# Shaping a minibinder against ribosomal protein uS5

An arginine on a strand of small ribosomal subunit protein uS5, from Clostridium botulinum, offers a binder both a charged tip to pair with and a long stalk to lean on. Around it lies the site addressed by this 79-residue minibinder.

Target sequence: MRIDPSTLNLKEKVVHINRVAKVVKGGRNFRFSVLVVVGDEAGHVGVGTGKSIEIPEAIRKAIEDAKKNIVEVKTVGTTVPHDIIGKFGKGEVLIMTAKEGTGVIAGGPVRAVLELAGLKDVRAKSKGSNNPTNMVNATIDGLARLRTVEDIAKLRGKTVEEILG

Starting binder: GDDDEEIEELMKTIEKILKFLQELAKDASEEAREELRIIEELFRKAKKENREEAFEEVLEAAQKFIILFFNEKSEKKEQ

Co-folded model of the target and the binder:
Amino acid sequence: MRIDPSTLNLKEKVVHINRVAKVVKGGRNFRFSVLVVVGDEAGHVGVGTGKSIEIPEAIRKAIEDAKKNIVEVKTVGTTVPHDIIGKFGKGEVLIMTAKEGTGVIAGGPVRAVLELAGLKDVRAKSKGSNNPTNMVNATIDGLARLRTVEDIAKLRGKTVEEILG
Amino acid sequence: GDDDEEIEELMKTIEKILKFLQELAKDASEEAREELRIIEELFRKAKKENREEAFEEVLEAAQKFIILFFNEKSEKKEQ
Repeated sequence: MRIDPSTLNLKEKVVHINRVAKVVKGGRNFRFSVLVVVGDEAGHVGVGTGKSIEIPEAIRKAIEDAKKNIVEVKTVGTTVPHDIIGKFGKGEVLIMTAKEGTGVIAGGPVRAVLELAGLKDVRAKSKGSNNPTNMVNATIDGLARLRTVEDIAKLRGKTVEEILG
Repeated sequence: GDDDEEIEELMKTIEKILKFLQELAKDASEEAREELRIIEELFRKAKKENREEAFEEVLEAAQKFIILFFNEKSEKKEQ
């Protein structure tokens, strides 16, 4: 189910701008592709892209696209509930728990996602592709699949105490 | 020839971007305005060299500036 972006206090970060040549009659025409991450720093984050011959319009389109792709990120305190590997295309991002005070240890594109999701203490390592789009989407894939012990208990019809043993 | 047409289109694109950056700079810090002057100087040098690679370097610098400035402005919304 799609999360309604109008209920969220979203911030935006531009992660990457790329020039794209468009072959047209009589030569080349240039467009820009912009990668944007949006998030409320409280468990919601999304990624989008936008293309235009004008960068301001490409950014606006990317933000609107990102708002359509918001996922919920489950957390425990300031970190993730467990380690996970997110994947997208050739991108793989290992996301790991961290102790309070560690901070966000990640490369730029991945860091933008983690910070906008509201994580304060987390480590991440990108494997495979260095393409910012793959890295960001892989991170979101991983974050979207995080589950708390409470989530697991509800799915199994048990209490948290029963799951923990 | 074809090189001249591509260089002219790239130059035209950079001119539009610099106009956009100049608008951004009206509300920018002195550090950001100095970065814009550096990009403008790179553009002047690129026009003198008249090579596609030189213009692409200007474009890369401008894109980097936009990313940094936009993200700085977004963070100030908290205030």

All structures and binding effects here are computed predictions, not measurements.

That arginine is target R19. Binder helix 3 runs along target residues K11 to R19, while helix 1 faces target R28, F30, F32, I55 and P56. Each step changes the current lead, the best binder so far.

## The charged rim

Q: How would you categorise E to P at position 56 with K to R at position 77?

A: Affinity-reducing, by prediction. In helix 3, binder E56 and K77 form salt bridges with target R19 and E12, respectively. The variant cannot be placed reliably. Proline may disrupt the helix, but its effect is not isolated.

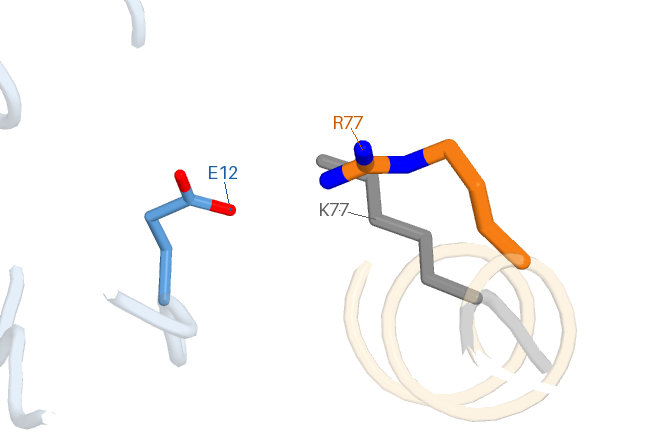
K to R at position 77 beside target E12, with the old side chain gray, the new orange and the target blue. The close-ups each come from a single predicted structure, whose polar contacts are dashed; some don't hold up in repeat predictions, and the text doesn't count them.

Q: Does binding rise after E to H at position 6 and E to K at position 75?

A: No, predicted binding stays about flat. Binder H6 trades a salt bridge with target R28 for contact with F30, which binder E9 leaves. Position 75 loses its bridge to target K13. These bridges seem dispensable, and neither change is kept.

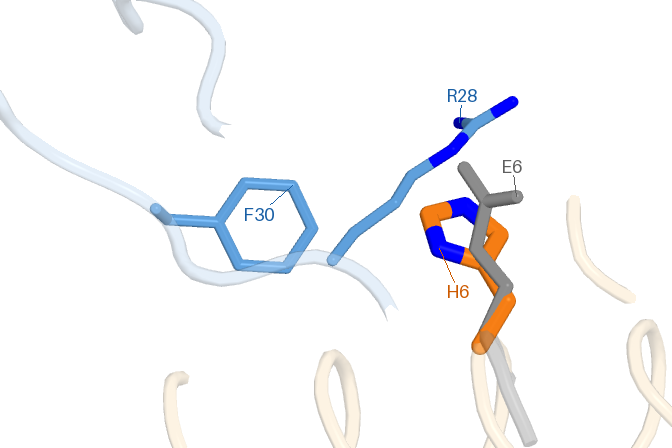
E to H at position 6, with target R28 and F30.

Q: How is the thermodynamic favourability of binding affected by E to W at position 56 and S to K at position 74?

A: It is predicted to go down. The changes remove the acid paired with target R19 and the serine hydrogen-bonded to the backbone of target E12. With no dependable pose, the cause stays uncertain.

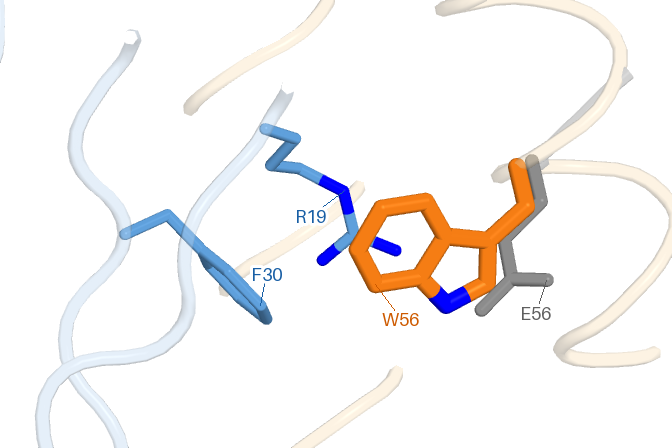
E to W at position 56, overlaid on the earlier pose, with target R19 and F30.

Q: Do I to L at position 17, S to H at 74, K to N at 77 and E to V at 78 compromise binding?

A: No, predicted binding roughly matches the current lead. Binder H74 hydrogen-bonds to target E12, while salt bridges to target K11 and E12 disappear and binder L17 leaves target F32. The end of helix 3 appears tolerant. The starting design remains the current lead.

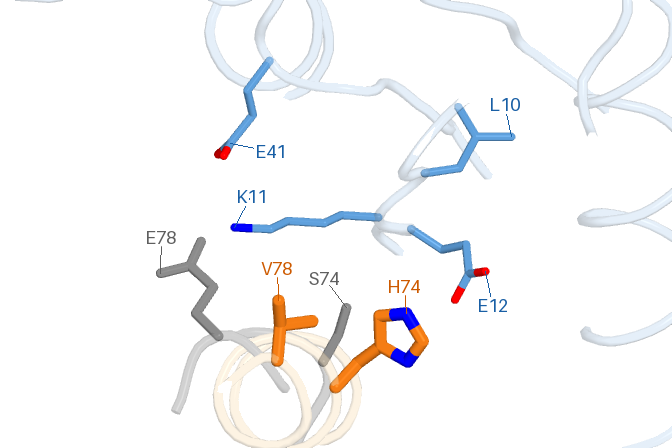
S to H at position 74 and E to V at 78, with target K11, E12 and E41.

## The aromatic contacts and their surroundings

Q: Which category fits E to Q at position 9 with F to Y at position 70?

A: Affinity-enhancing in the model, so both are kept. Binder Y70 still rests on target V14 and I59 and adds a hydrogen bond to E12, whereas binder Q9 only grazes target N29. The new hydroxyl is the likelier contributor, though it is not tested alone.

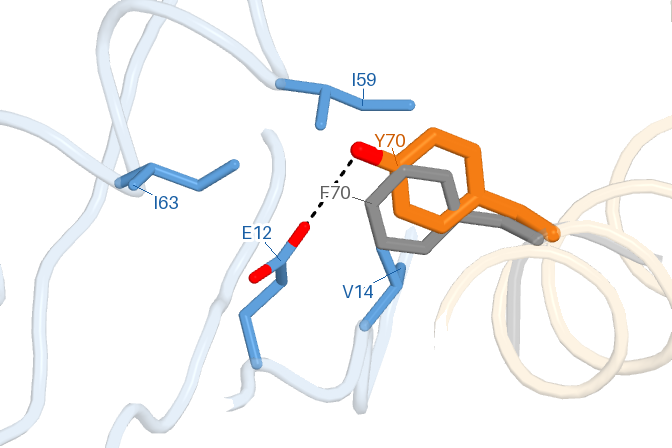
F to Y at position 70, with target E12, V14 and I59.

Q: Does binding strengthen with K to I at position 16 and E to R at position 78?

A: No, it is predicted to fall. Binder I16 reaches target F32 and binder R78 pairs with target E12, but helix 3 loses its salt bridge to target R19 and packing against F32 and I55. Those losses may outweigh the gains.

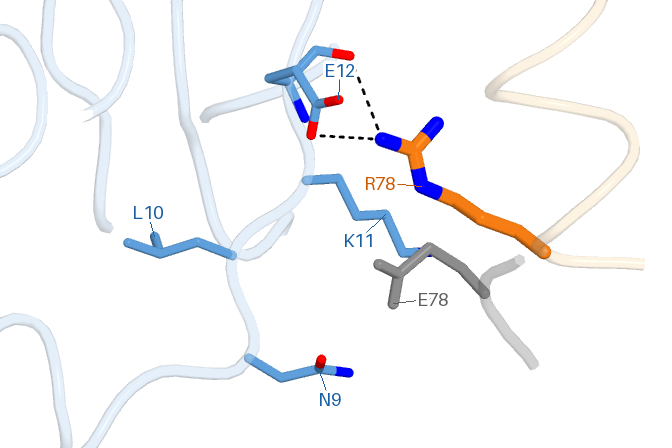
E to R at position 78, with target K11 and E12.

Q: How does binding favourability respond to F to Y at position 20 with E to R at position 78?

A: Computed favourability goes up, and both changes carry forward. Binder position 20 still lies against target P56, and position 78 against target K11, so the contacts do not explain the gain.

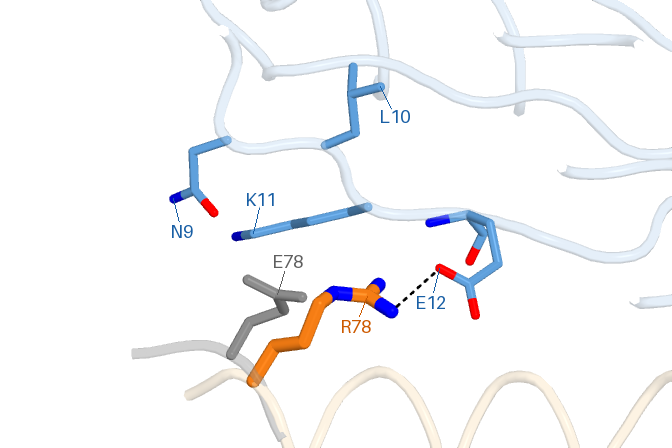
E to R at position 78, beside target residues N9 to E12.

## The central strands and neighbouring helix

Q: Do E to K at position 52 and I to M at position 67 compromise binding?

A: Yes, the prediction is weaker. Binder M67 adds contact with target V14, but binder I66 leaves target I17. Binder E52, paired with target R28 in the current lead, loses that salt bridge on becoming positive, which may contribute.

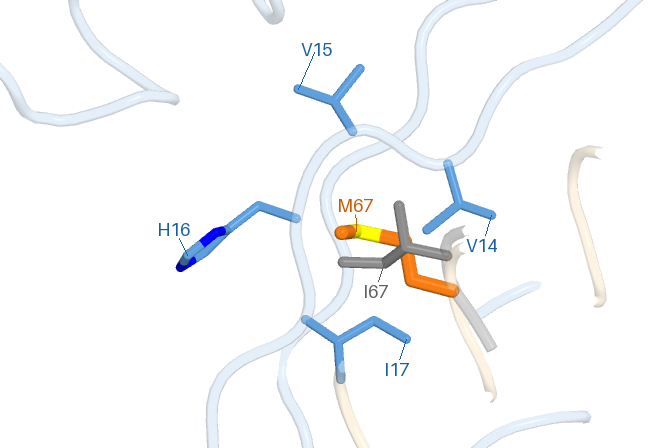
I to M at position 67, with target V14, H16 and I17.

Q: How would you class E to N at position 5, L to I at 10, Y to F at 20 and E to D at 52?

A: Affinity-reducing, as modelled. Binder N5 gains a hydrogen bond to the backbone of target G26, and positions 10 and 20 keep their partners. The shorter binder D52 no longer pairs with target R28. That loss or the missing tyrosine hydroxyl could matter.

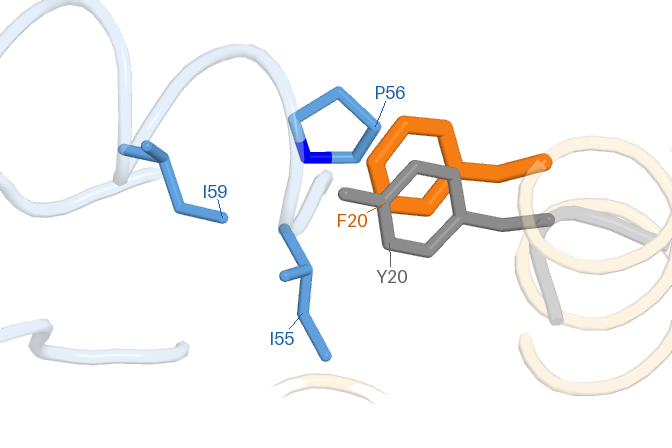
Y to F at position 20, with target I55, P56 and I59.

Q: Does binding rise after Y to D at position 20 and Q to G at position 63?

A: No, predicted binding falls steeply. The binder gives up side chains resting on target P56 and I17, and no trustworthy pose emerges. Aspartate is a poor partner for a nonpolar patch and glycine tends to loosen helices, so either could be responsible.

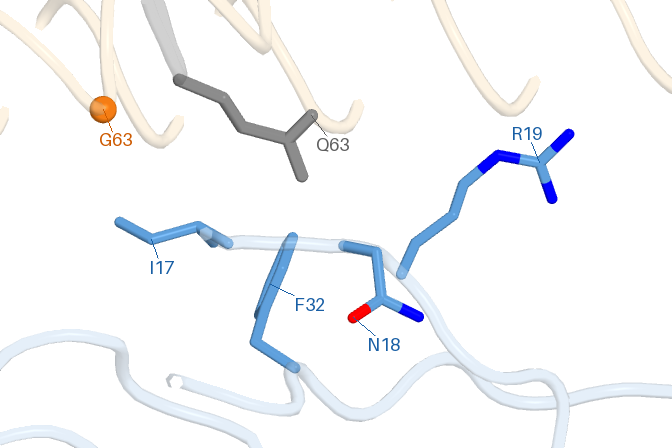
Q to G at position 63, with target I17, R19 and F32.

Q: What happens to binding favourability with E to S at position 52 and Y to T at position 70?

A: It drops sharply in the model. Binder T70 scarcely reaches target V14 and I59 and lacks the hydrogen bond to E12. The bridge to target R28 also goes, but earlier variants lose it at less cost, suggesting that the missing ring matters more.

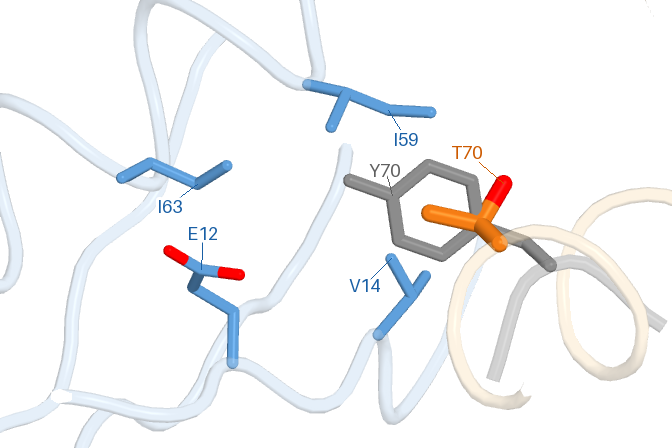
Y to T at position 70, with target E12, V14 and I59.

Q: Is binding compromised by Q to M at position 63 and I to A at position 66?

A: No, it is a predicted improvement, and this becomes the current lead. Binder M63 spreads across target I17, R19 and F32, where glutamine meets only I17. Binder A66 largely withdraws, and binder Y20 picks up target I55. Flexible, nonpolar methionine plausibly suits this surface, with alanine perhaps making room.

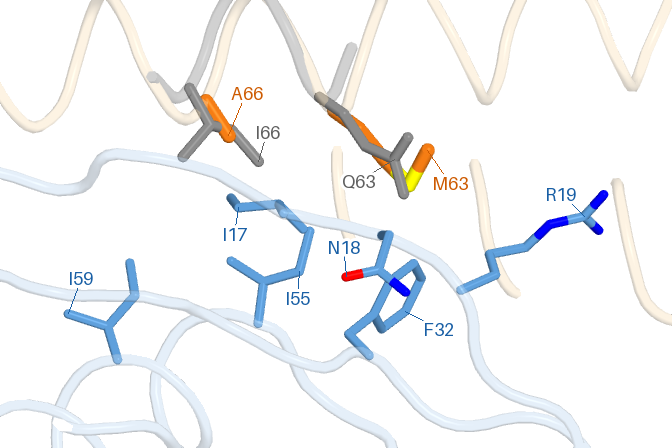
Q to M at position 63 and I to A at 66, with target I17, R19, F32 and I55.

## The surface facing helix 1

Q: Which category suits Y to E at position 20 with L to V at position 59?

A: Strongly affinity-reducing, by prediction. Binder E20 brings negative charge near target E54, and the shorter binder V59 only brushes target R19 and F32. Binder Y70 also loses target E12 and V14. Repulsion and poorer packing may both contribute.

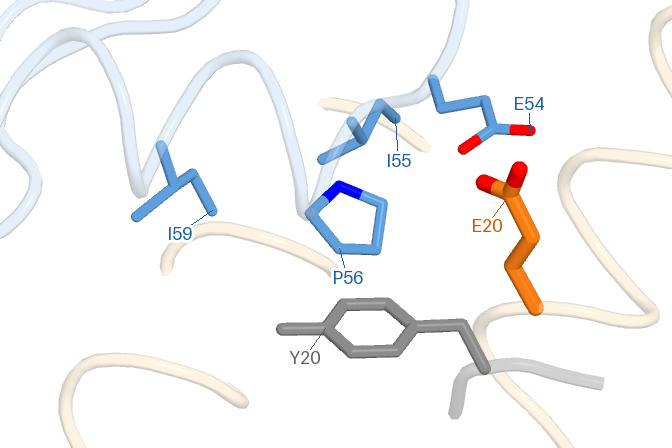
Y to E at position 20, with target E54, I55 and P56.

Q: Does binding increase with Y to F at position 20 and S to F at position 74?

A: No, it is expected to fall. Binder F20 keeps the same partners, while binder F74 swaps a hydrogen bond to target E12 for packing against target E12 and I63. Binder Y70 loses target E12 and V14, perhaps crowded by the new ring a turn away.

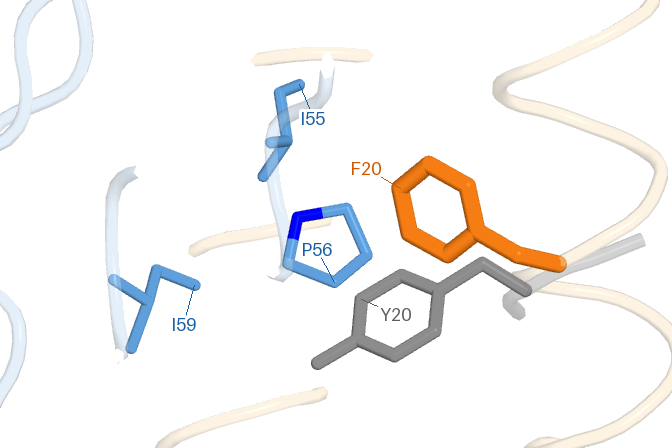
Y to F at position 20, beside target I55, P56 and I59.

Q: How is binding favourability affected by T to S at position 13, K to I at 16, A to V at 54 and F to S at 69?

A: It is predicted to go up, and all are kept. Target R19 loses binder E56 and M63 but gains hydrogen bonds with binder S13 and the Q9 backbone. Binder I16 settles against target F32 and E54, while binder V54 and S69 make no lasting target contact. The new fit of helix 1 may explain the gain, though no change is isolated and I16 also appears in an earlier, weaker variant.

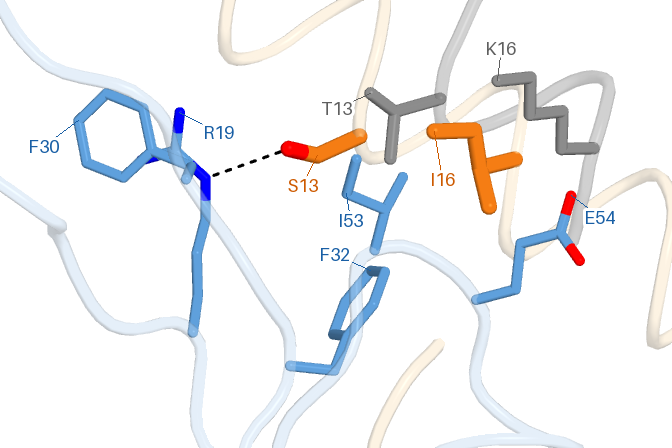
T to S at position 13 and K to I at 16, with target R19, F32 and E54.

## The whole interface

This last variant is the best overall, with a confidently modelled interface and far better predicted binding than the start.

Final binder: GDDDEEIEQLMKSIEIILKYLQELAKDASEEAREELRIIEELFRKAKKENREEVFEEVLEAAMKFAILSYNEKSEKKRQ

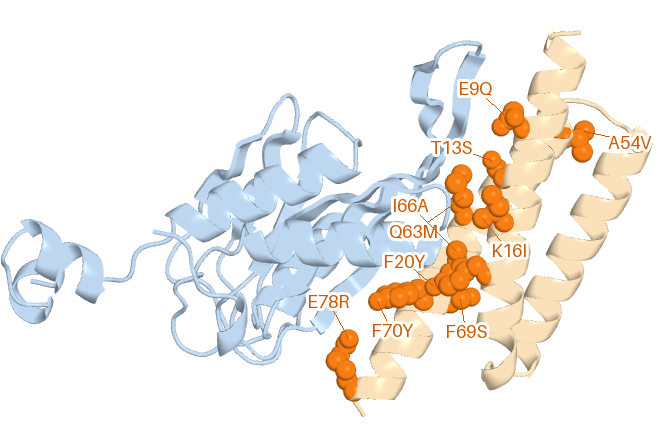
The final complex, with the target pale blue, the binder pale orange and side chains that differ from the start as orange spheres.

The predictions favour a nonpolar centre edged with hydrogen bonds, although each preference is inferred from grouped changes. On binder helix 3, L59, M63 and I67 cover the target strands around V14, I17, R19 and F32. Binder Y70 supplies a ring for target V14 and I59 and a hydroxyl for E12, while polar binder N71 and S74 bond to the target's V14 backbone and E12, respectively.

On binder helix 1, they favour tyrosine at 20 against target I55 and P56 and, in the final setting, serine at 13 for target R19 with isoleucine at 16 for target F32.

Several rim salt bridges appear expendable. The predictions argue against acids at binder position 20, smaller side chains at 59 or 70, proline or tryptophan at 56, glycine at 63, phenylalanine at 74, and replacing glutamate at 52.